# Tuning an antibody against a Microvirga DUF6894 protein

The target is a DUF6894 domain-containing protein from Microvirga, and the sequence used here may be a single domain of it. The site combines a helix bearing both hydrophobic and acidic side chains with neighbouring strands and loops.

Target sequence: MRCYFHLVNSHEEILDDQGIEVSDLEDAKAQALVAIEDLREEAIEVGASWHGWRLDIVGPSGRVLLSIPLDPTVH

The binder is an antibody Fv, made of a heavy and a light variable domain.

Starting design: VH: QVQLVQSGAEVKKPGASVKVSCKASGYPFTYYYIHWVRQAPGQGLEWMGYINPSDGETKYNEKFKGKATMTSDTSASTAYMELSSLRSDDTAVYYCARTGPLPHLLRPYWGQGTTVTVSS VL: DIVMTQSPSTLSASVGDRVTITCKASQSISNRLAWYQQKPGKAPKLLISDASLLYSGVPSRFSGSGSGTEFTLTISSLQPDDFATYFCQQLLGRLMTFGQGTKLEIK

Backbone model:
């Protein structure tokens, strides 16, 4: 199935218009977690923060299948 | 650490073909796009296209459709770009670069470049 | 699609000078712009992401500014090691879109 990976916060969206083909939601989640770790590592390197941002995994229908916060230390 | 190691320099005659390799290590190969970027002598960087190793999906810059073919071998963690019907103006340094699977600000990691020289 | 236009194409300056390089996007890219330094025979080196964020190990004489469609890279006091070509890249989407480059020549 084709999944789309959107970065969102309360003010902004960074939309994934192309998506990627994944075998199932677990595959989509695995790829998302790798991407989130890379985004966090880059933020540390440049002294920035993803506070308040989420990664939304969106299915072909446009429905959010899973939403993962980029900074898990903020509850 | 993330590393992209490209195959060595090539000297070719017009009309030949060349296949450049880009071996990746230090990260899960199928989760990241591999791009190919051309730089002719004294010129800027020209994006040629990408491959997604997870499913073999490619996107080409229109300028390079029919010239370049991008493939990957997931078992070898290696991406390839083949250039066909070489001409002298295909002389350039060819880089591979890794970016993330998402439309996000992931810093590209660059290979060292492969010089292809096409001369009679 | 987004076109990135750099100016000037070539810039000659002396050690100690303050230099500024400009990059324009054909449409708004918010702050989603990177700056690279490239020396002959080497792959591009990332200096700045998100228009103004310096990467670790990049000298503080480098700075970036701008948002929307117009962006600048500034070197506050040019050093001999800064002789190189500089590129901007838009970071919006999966396409790697580069400016034409600016060759910085030290007089």
């Amino acid at each position: 199935m084709r999944c789309y990976f959107h970065l969102v916060n309360s003010h902004e969206e960074i939309l994934d218009d192309q998506g990627i083909e994944v075998s199932d939601l677990e595959d989509a989640k695995a790829q998302a977690l790798v991407a989130i770790e890379d985004l966090r590592e880059e933020a540390i390197e440049v002294g920035a923060s993803w506070h308040g941002w989420r990664l939304d995994i969106v299915g072909p229908s446009g429905r959010v299948l899973l939403s993962i916060p980029l900074d898990p230390t903020v509850h | 650490q993330v590393q992209l190691v490209q195959s060595g320099a090539e000297v070719k005659k017009p009309g030949a073909s060349v296949k450049v390799s880009c071996k990746a290590s230090g990260y899960p190969f199928t989760y990241y796009y591999i791009h190919w970027v051309r730089q002719a002598p004294g010129q800027g960087l020209e994006w040629m296209g990408y491959i997604n190793p997870s499913d073999g999906e490619t996107k080409y810059n229109e300028k390079f459709k029919g010239k370049a073919t991008m493939t990957s071998d997931t078992s070898a963690s290696t991406a390839y770009m083949e250039l066909s019907s070489l001409r002298s103006d295909d002389t350039a340094v060819y880089y591979c670069a890794r970016t993330g699977p998402l439309p996000h600000l992931l810093r590209p990691y660059w290979g060292q470049g492969t010089t292809v020289t096409v001369s009679s | 699609d987004i076109v990135m236009t750099q100016s000037p194409s070539t810039l000659s300056a002396s050690v100690g000078d303050r230099v500024t390089i400009t990059c324009k996007a054909s449409q708004s890219i918010s702050n989603r712009l990177a700056w690279y330094q490239q020396k002959p025979g080497k792959a591009p080196k990332l200096l700045i992401s998100d228009a103004s964020l310096l990467y670790s190990g990049v000298p503080s004489r480098f700075s970036g500014s701008g948002s929307g469609t117009e962006f600048t890279l500034t070197i506050s006091s040019l050093q001999p090691d800064d002789f190189a070509t500089y590129f901007c890249q838009q970071l919006l989407g999966r396409l790697m879109t580069f400016g034409q480059g600016t060759k910085l020549e030290i007089k």

Every structure and outcome here comes from computation, and none from measurement. Numbering runs sequentially along each chain rather than following an antibody scheme. Binder residues are marked heavy or light, and unmarked residues belong to the target.

## 1. Heavy D55→N

Q: What happens when heavy D55→N removes a negative charge from CDR-H2?

A: The predicted effect is strongly negative. The aspartate has no stable contact with the target, yet with asparagine the antibody cannot be placed reliably. The contacts do not explain the drop, and the starting design stays.

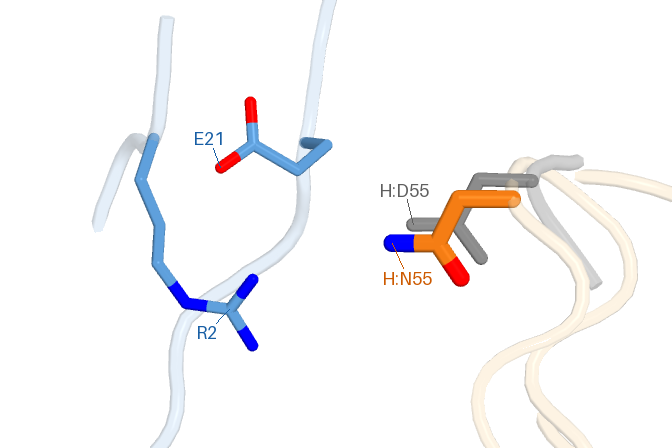
Heavy D55→N is overlaid on the earlier design's pose near R2 and E21, with the old side chain gray, the new one orange and target residues blue. These views use one predicted model apiece and draw its polar contacts as dashes; some don't hold up in repeat predictions, and the text doesn't count them.

## 2. Heavy R107→S

Q: How does heavy R107→S, a small polar residue in CDR-H3, fare?

A: It scores far below the starting design. Arginine forms a salt bridge with E45 on the helix, whereas the serine candidate has no dependable docking arrangement. Serine has neither the reach nor the charge, so an anchor is probably lost.

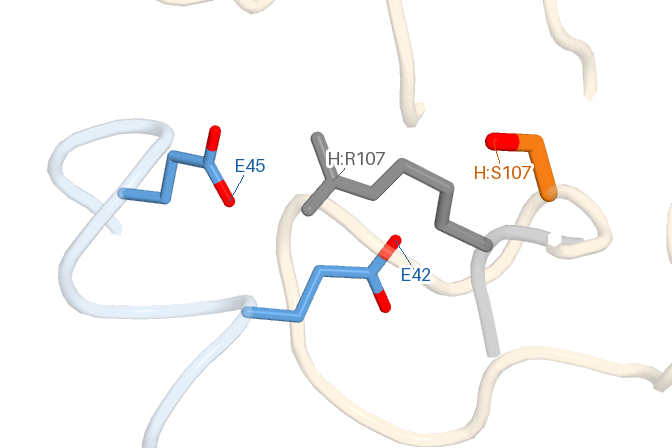
Heavy R107→S is overlaid on the earlier design's pose beside E42 and E45.

## 3. Heavy G100→S

Q: What does heavy G100→S do by adding a side chain to CDR-H3?

A: The modelled interaction gets stronger. Glycine makes no lasting contact, while serine just grazes A35. Elsewhere, light S56 gains a hydrogen bond between its backbone and that of E45. With so little direct contact, serine may work by restricting the loop's flexibility. This candidate becomes the best design so far.

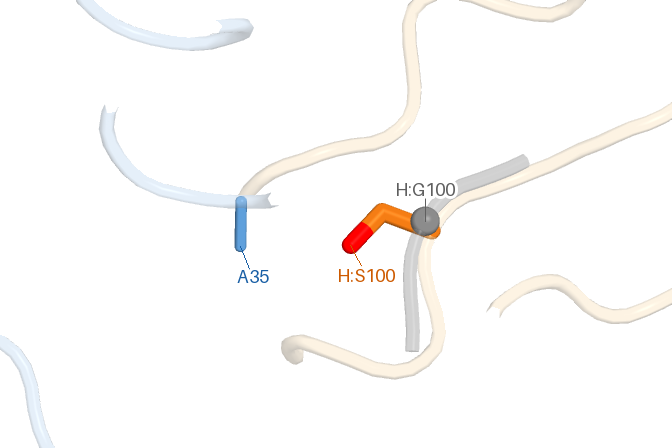
Heavy G100→S is shown with A35.

## 4. Heavy Y31→D

Q: What follows when heavy Y31→D trades a CDR-H1 ring for an acid?

A: The result is a predicted loss. Tyrosine lies against Q31 and V34, but aspartate only brushes V34. Heavy P28 also leaves V34 and heavy P101 leaves I20, although light S49 gains a hydrogen bond to E42. A broad ring likely covers this stretch of helix better than a short, charged group, and tyrosine is retained.

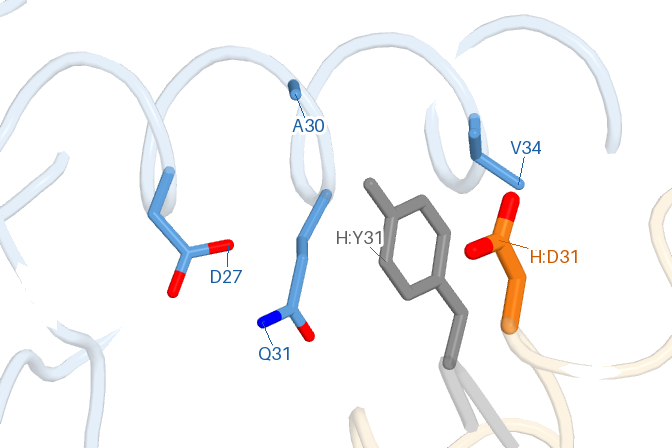
Heavy Y31→D appears with D27, A30, Q31 and V34.

## 5. Light S56→Y

Q: How does CDR-L2 respond to the extra bulk of light S56→Y?

A: This candidate is expected to be a weaker binder. Both residues rest against E45 and make the same backbone hydrogen bond, so the ring finds no new partner. Its neighbour, light Y55, loses its hydrogen bond and packing with E42, and heavy P28 leaves V34, while light R94 gains contact with I20. The bulk may disturb that neighbour, and serine stays.

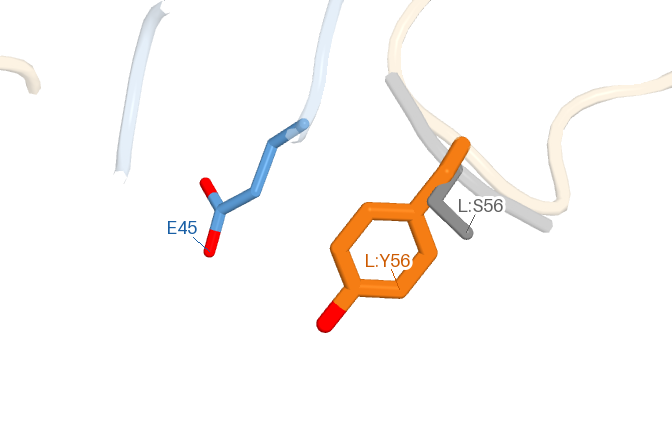
Light S56→Y is drawn beside E45.

## 6. Light L53→F

Q: What about light L53→F, a larger hydrophobic residue in the same loop?

A: The predicted effect is about neutral. Leucine touches V46, and phenylalanine reaches both V46 and A48. Other contacts are exchanged: heavy R107 gains a salt bridge with E42, for example, while light S56 loses its backbone bond to E45. These changes may simply cancel, and leucine is kept.

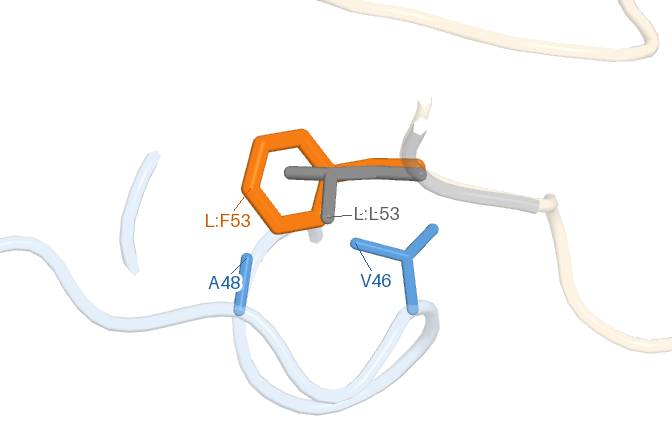
Light L53→F is shown with V46 and A48.

## 7. Heavy Y32→H

Q: Where does heavy Y32→H, a smaller ring in CDR-H1, rank?

A: It scores below the best design so far. Tyrosine presses against V34 and D38 and hydrogen-bonds to D38, while histidine keeps only the bond. Contacts with I20 and I14 also lapse elsewhere, though light S49 bonds to E42. The larger ring's packing seems to matter beyond the hydrogen bond, so tyrosine remains.

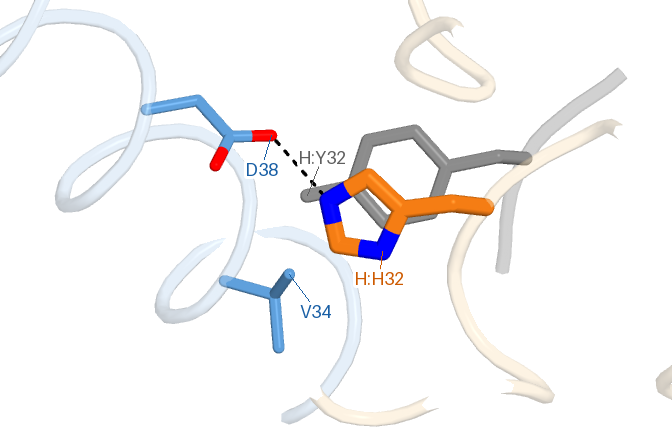
Heavy Y32→H appears beside V34 and D38.

## 8. Heavy R107→N

Q: What does a neutral amide do in CDR-H3, through heavy R107→N?

A: The modelled interaction gets much weaker. Arginine lies along E42 and pairs with E45. With asparagine, the antibody adopts a different pose, in which the new residue hydrogen-bonds to D17. As with serine, a short, uncharged side chain appears unable to hold the acidic end of the helix, and the substitution is dropped.

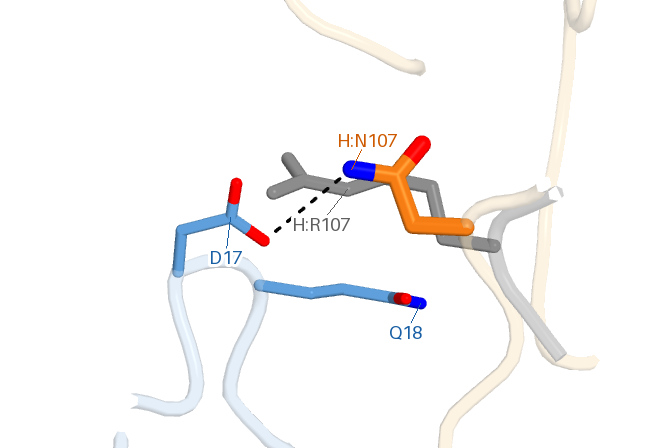
Heavy R107→N is shown near D17 and Q18, with the old binder overlaid on the new pose.

## 9. Heavy H104→Y

Q: What comes of enlarging a CDR-H3 ring with heavy H104→Y?

A: It brings a large predicted gain. Histidine contacts L7, I14 and W50. Tyrosine nestles among F5, L7, I14 and L39 and hydrogen-bonds to the backbone of F5. Heavy L102 trades A35 for I20, light R32 leaves I14, and light Y55 loses its bond to E42.

Tyrosine plausibly fills this hydrophobic pocket more fully while still offering a polar tip to the backbone. The substitution is carried forward with heavy G100→S.

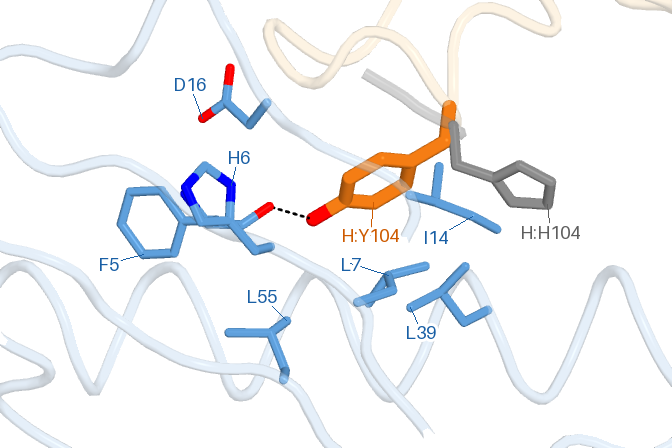
Heavy H104→Y is drawn among F5, H6, L7, I14, D16, L39 and L55.

## 10. Heavy D55→N

Q: With heavy G100→S/H104→Y in place, what does heavy D55→N do?

A: This time the predicted effect is positive. Aspartate still has no regular partner, but asparagine hydrogen-bonds to the backbone of E21. The pose shifts, heavy E57 forms a salt bridge with R2, and heavy L102 moves from F5 to A35 and L39. Heavy P28 and heavy P101 give up their contacts with V34 and I20.

A neutral amide may approach the acidic E21 more easily than aspartate can. Since the same substitution does badly in the starting design, its benefit appears to depend on the altered CDR-H3. This candidate is now the best design so far.

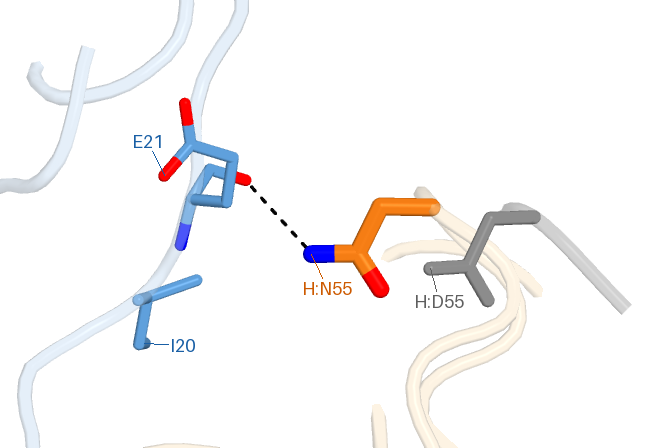
Heavy D55→N is shown with I20 and E21.

## 11. Heavy E57→Q

Q: What if heavy E57→Q turns another CDR-H2 acid into an amide?

A: The modelled interaction gets weaker. Glutamate's salt bridge with R2 gives way to a glancing contact, even as heavy L102 picks up F5 and heavy Y104 picks up L39. The two side chains are nearly the same size, which points to charge as the useful feature. Glutamate stays.

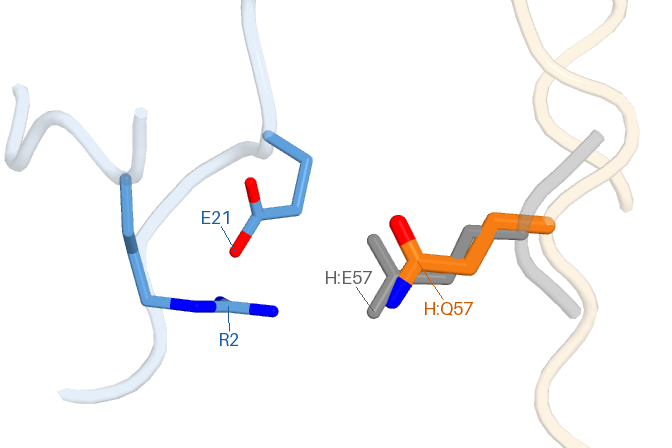
Heavy E57→Q appears with R2 and E21.

## 12. Heavy Y104→F

Q: What is the effect of heavy Y104→F, which removes a hydroxyl group?

A: A large predicted loss follows. In the current pose tyrosine sits against I14 and W50, while phenylalanine contacts L7, I14 and L39. Heavy L102 rearranges, heavy L106 leaves E42, and light R32 loses a salt bridge with E12.

The hydroxyl seems important, and tyrosine is kept. However, its earlier bond to F5 is not seen in the best design so far, so the contacts do not fully explain the size of the loss.

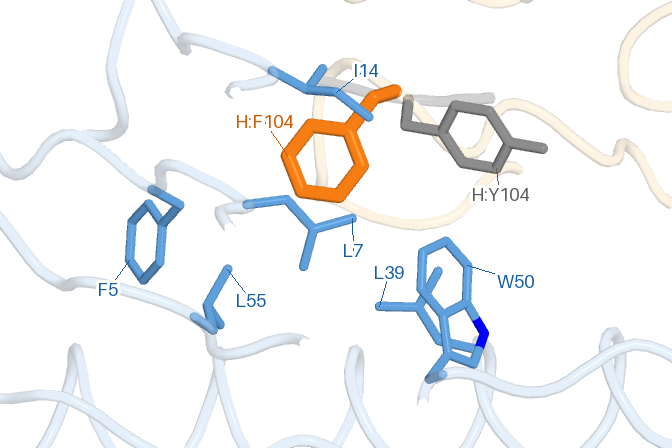
Heavy Y104→F is drawn among F5, L7, I14, L39, W50 and L55.

## 13. Heavy R107→Y

Q: How does a large aromatic side chain compare, in heavy R107→Y?

A: The candidate is expected to be a much weaker binder. Arginine has a backbone hydrogen bond with E42 and the salt bridge with E45. Tyrosine touches and hydrogen-bonds to E42 but cannot replace the charge pair. The pose shifts, and the CDR-H2 links to E21 and R2 break despite new contacts elsewhere.

Serine, asparagine and tyrosine differ in size but all lack positive charge, the likeliest common cause of their losses. Arginine remains.

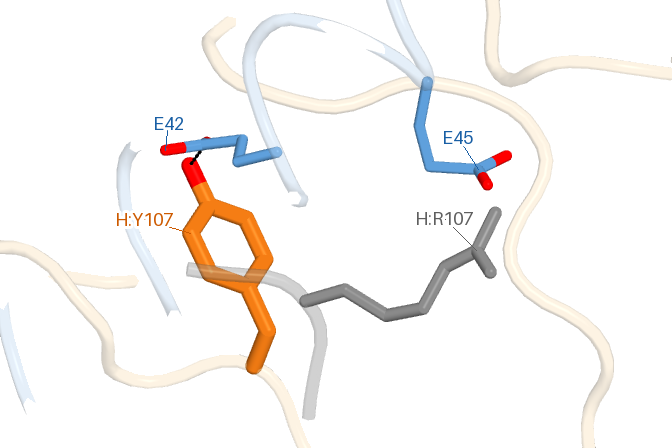
Heavy R107→Y is shown beside E42 and E45.

## 14. Light R94→V

Q: What happens in CDR-L3 with light R94→V?

A: The predicted effect is negative. Arginine pairs with D16 and leans on I20, whereas valine has no consistent contact. The antibody shifts, gaining some heavy-chain packing but losing the links to E21 and R2. Arginine is retained, and probably suits this spot because it combines a charged tip with a long hydrocarbon stem.

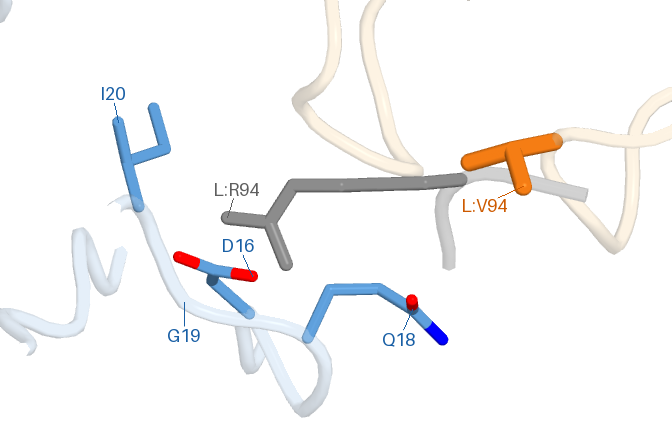
Light R94→V appears with D16, Q18, G19 and I20.

## 15. Light Y55→H

Q: How does light Y55→H play out in CDR-L2?

A: It scores below the best design so far. Tyrosine spans E42, E45 and V46 and hydrogen-bonds to E42, while histidine merely skims E45 and V46. Again the pose moves and the CDR-H2 links disappear, as CDR-H3 gains contacts with I20 and F5. Histidine appears too short to cover this patch, and tyrosine stays.

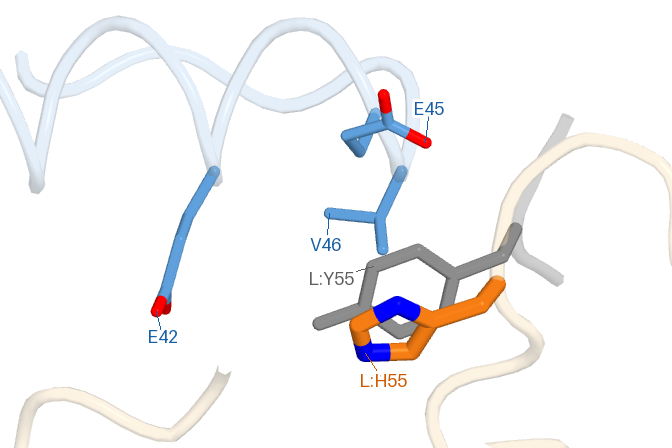
Light Y55→H is drawn with E42, E45 and V46.

## 16. Light L92→Y

Q: What does light L92→Y do by placing a ring in CDR-L3?

A: The modelled interaction gets far weaker. Leucine rests on I14, but tyrosine makes no persistent contact, and nearby light R94 loses its packing with I20. The longer, rigid side chain may fit poorly where the branched one sits, and the substitution is set aside.

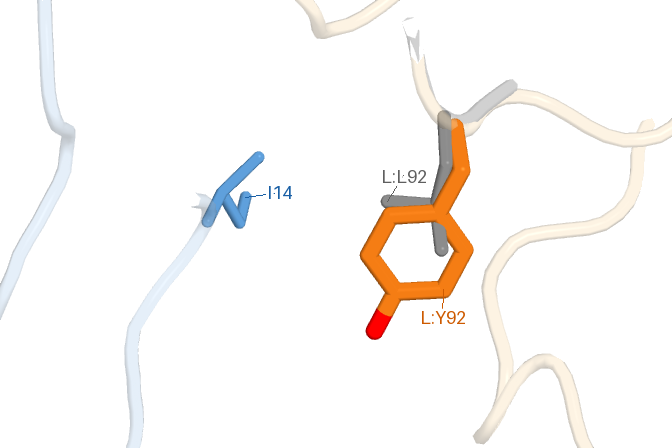
Light L92→Y is shown beside I14.

## The best design and what the target wants

The best design overall is candidate 10, which carries heavy D55→N/G100→S/H104→Y. It scores far above the start, and its interface is predicted with confidence.

Final design: VH: QVQLVQSGAEVKKPGASVKVSCKASGYPFTYYYIHWVRQAPGQGLEWMGYINPSNGETKYNEKFKGKATMTSDTSASTAYMELSSLRSDDTAVYYCARTSPLPYLLRPYWGQGTTVTVSS VL: DIVMTQSPSTLSASVGDRVTITCKASQSISNRLAWYQQKPGKAPKLLISDASLLYSGVPSRFSGSGSGTEFTLTISSLQPDDFATYFCQQLLGRLMTFGQGTKLEIK

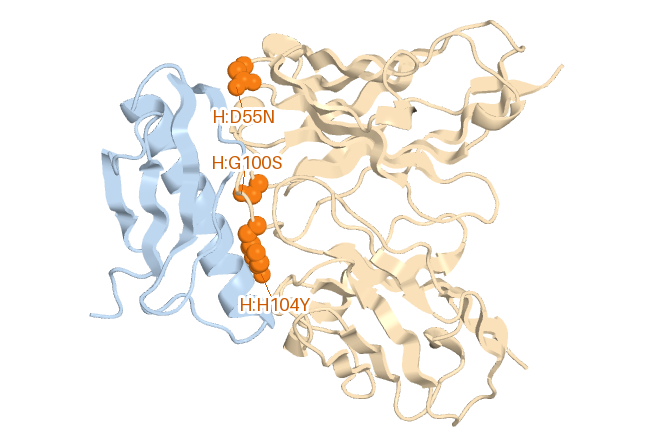
The whole final complex is shown with the target pale blue, the binder pale orange and side chains that differ from the start as orange spheres.

In CDR-H3, the predictions favor tyrosine at heavy 104, against the hydrophobic patch around I14 and W50, and arginine at heavy 107, paired with E45. Serine is preferred to glycine at heavy 100. Along the helix, they favor tyrosines at heavy 31, heavy 32 and light 55, a small serine at light 56, and either leucine or phenylalanine at light 53.

Toward the strands and loops, they favor leucine at light 92 against I14 and complementary charges: light R94 with D16, and heavy E57 with R2. Asparagine at heavy 55 helps, but only in the design with the altered CDR-H3.

The substitutions to avoid, on these predictions, are those that neutralize the charge pairs, shrink the tyrosines along the helix, strip the hydroxyl from heavy Y104, or put a bulky tyrosine at light 56 or light 92.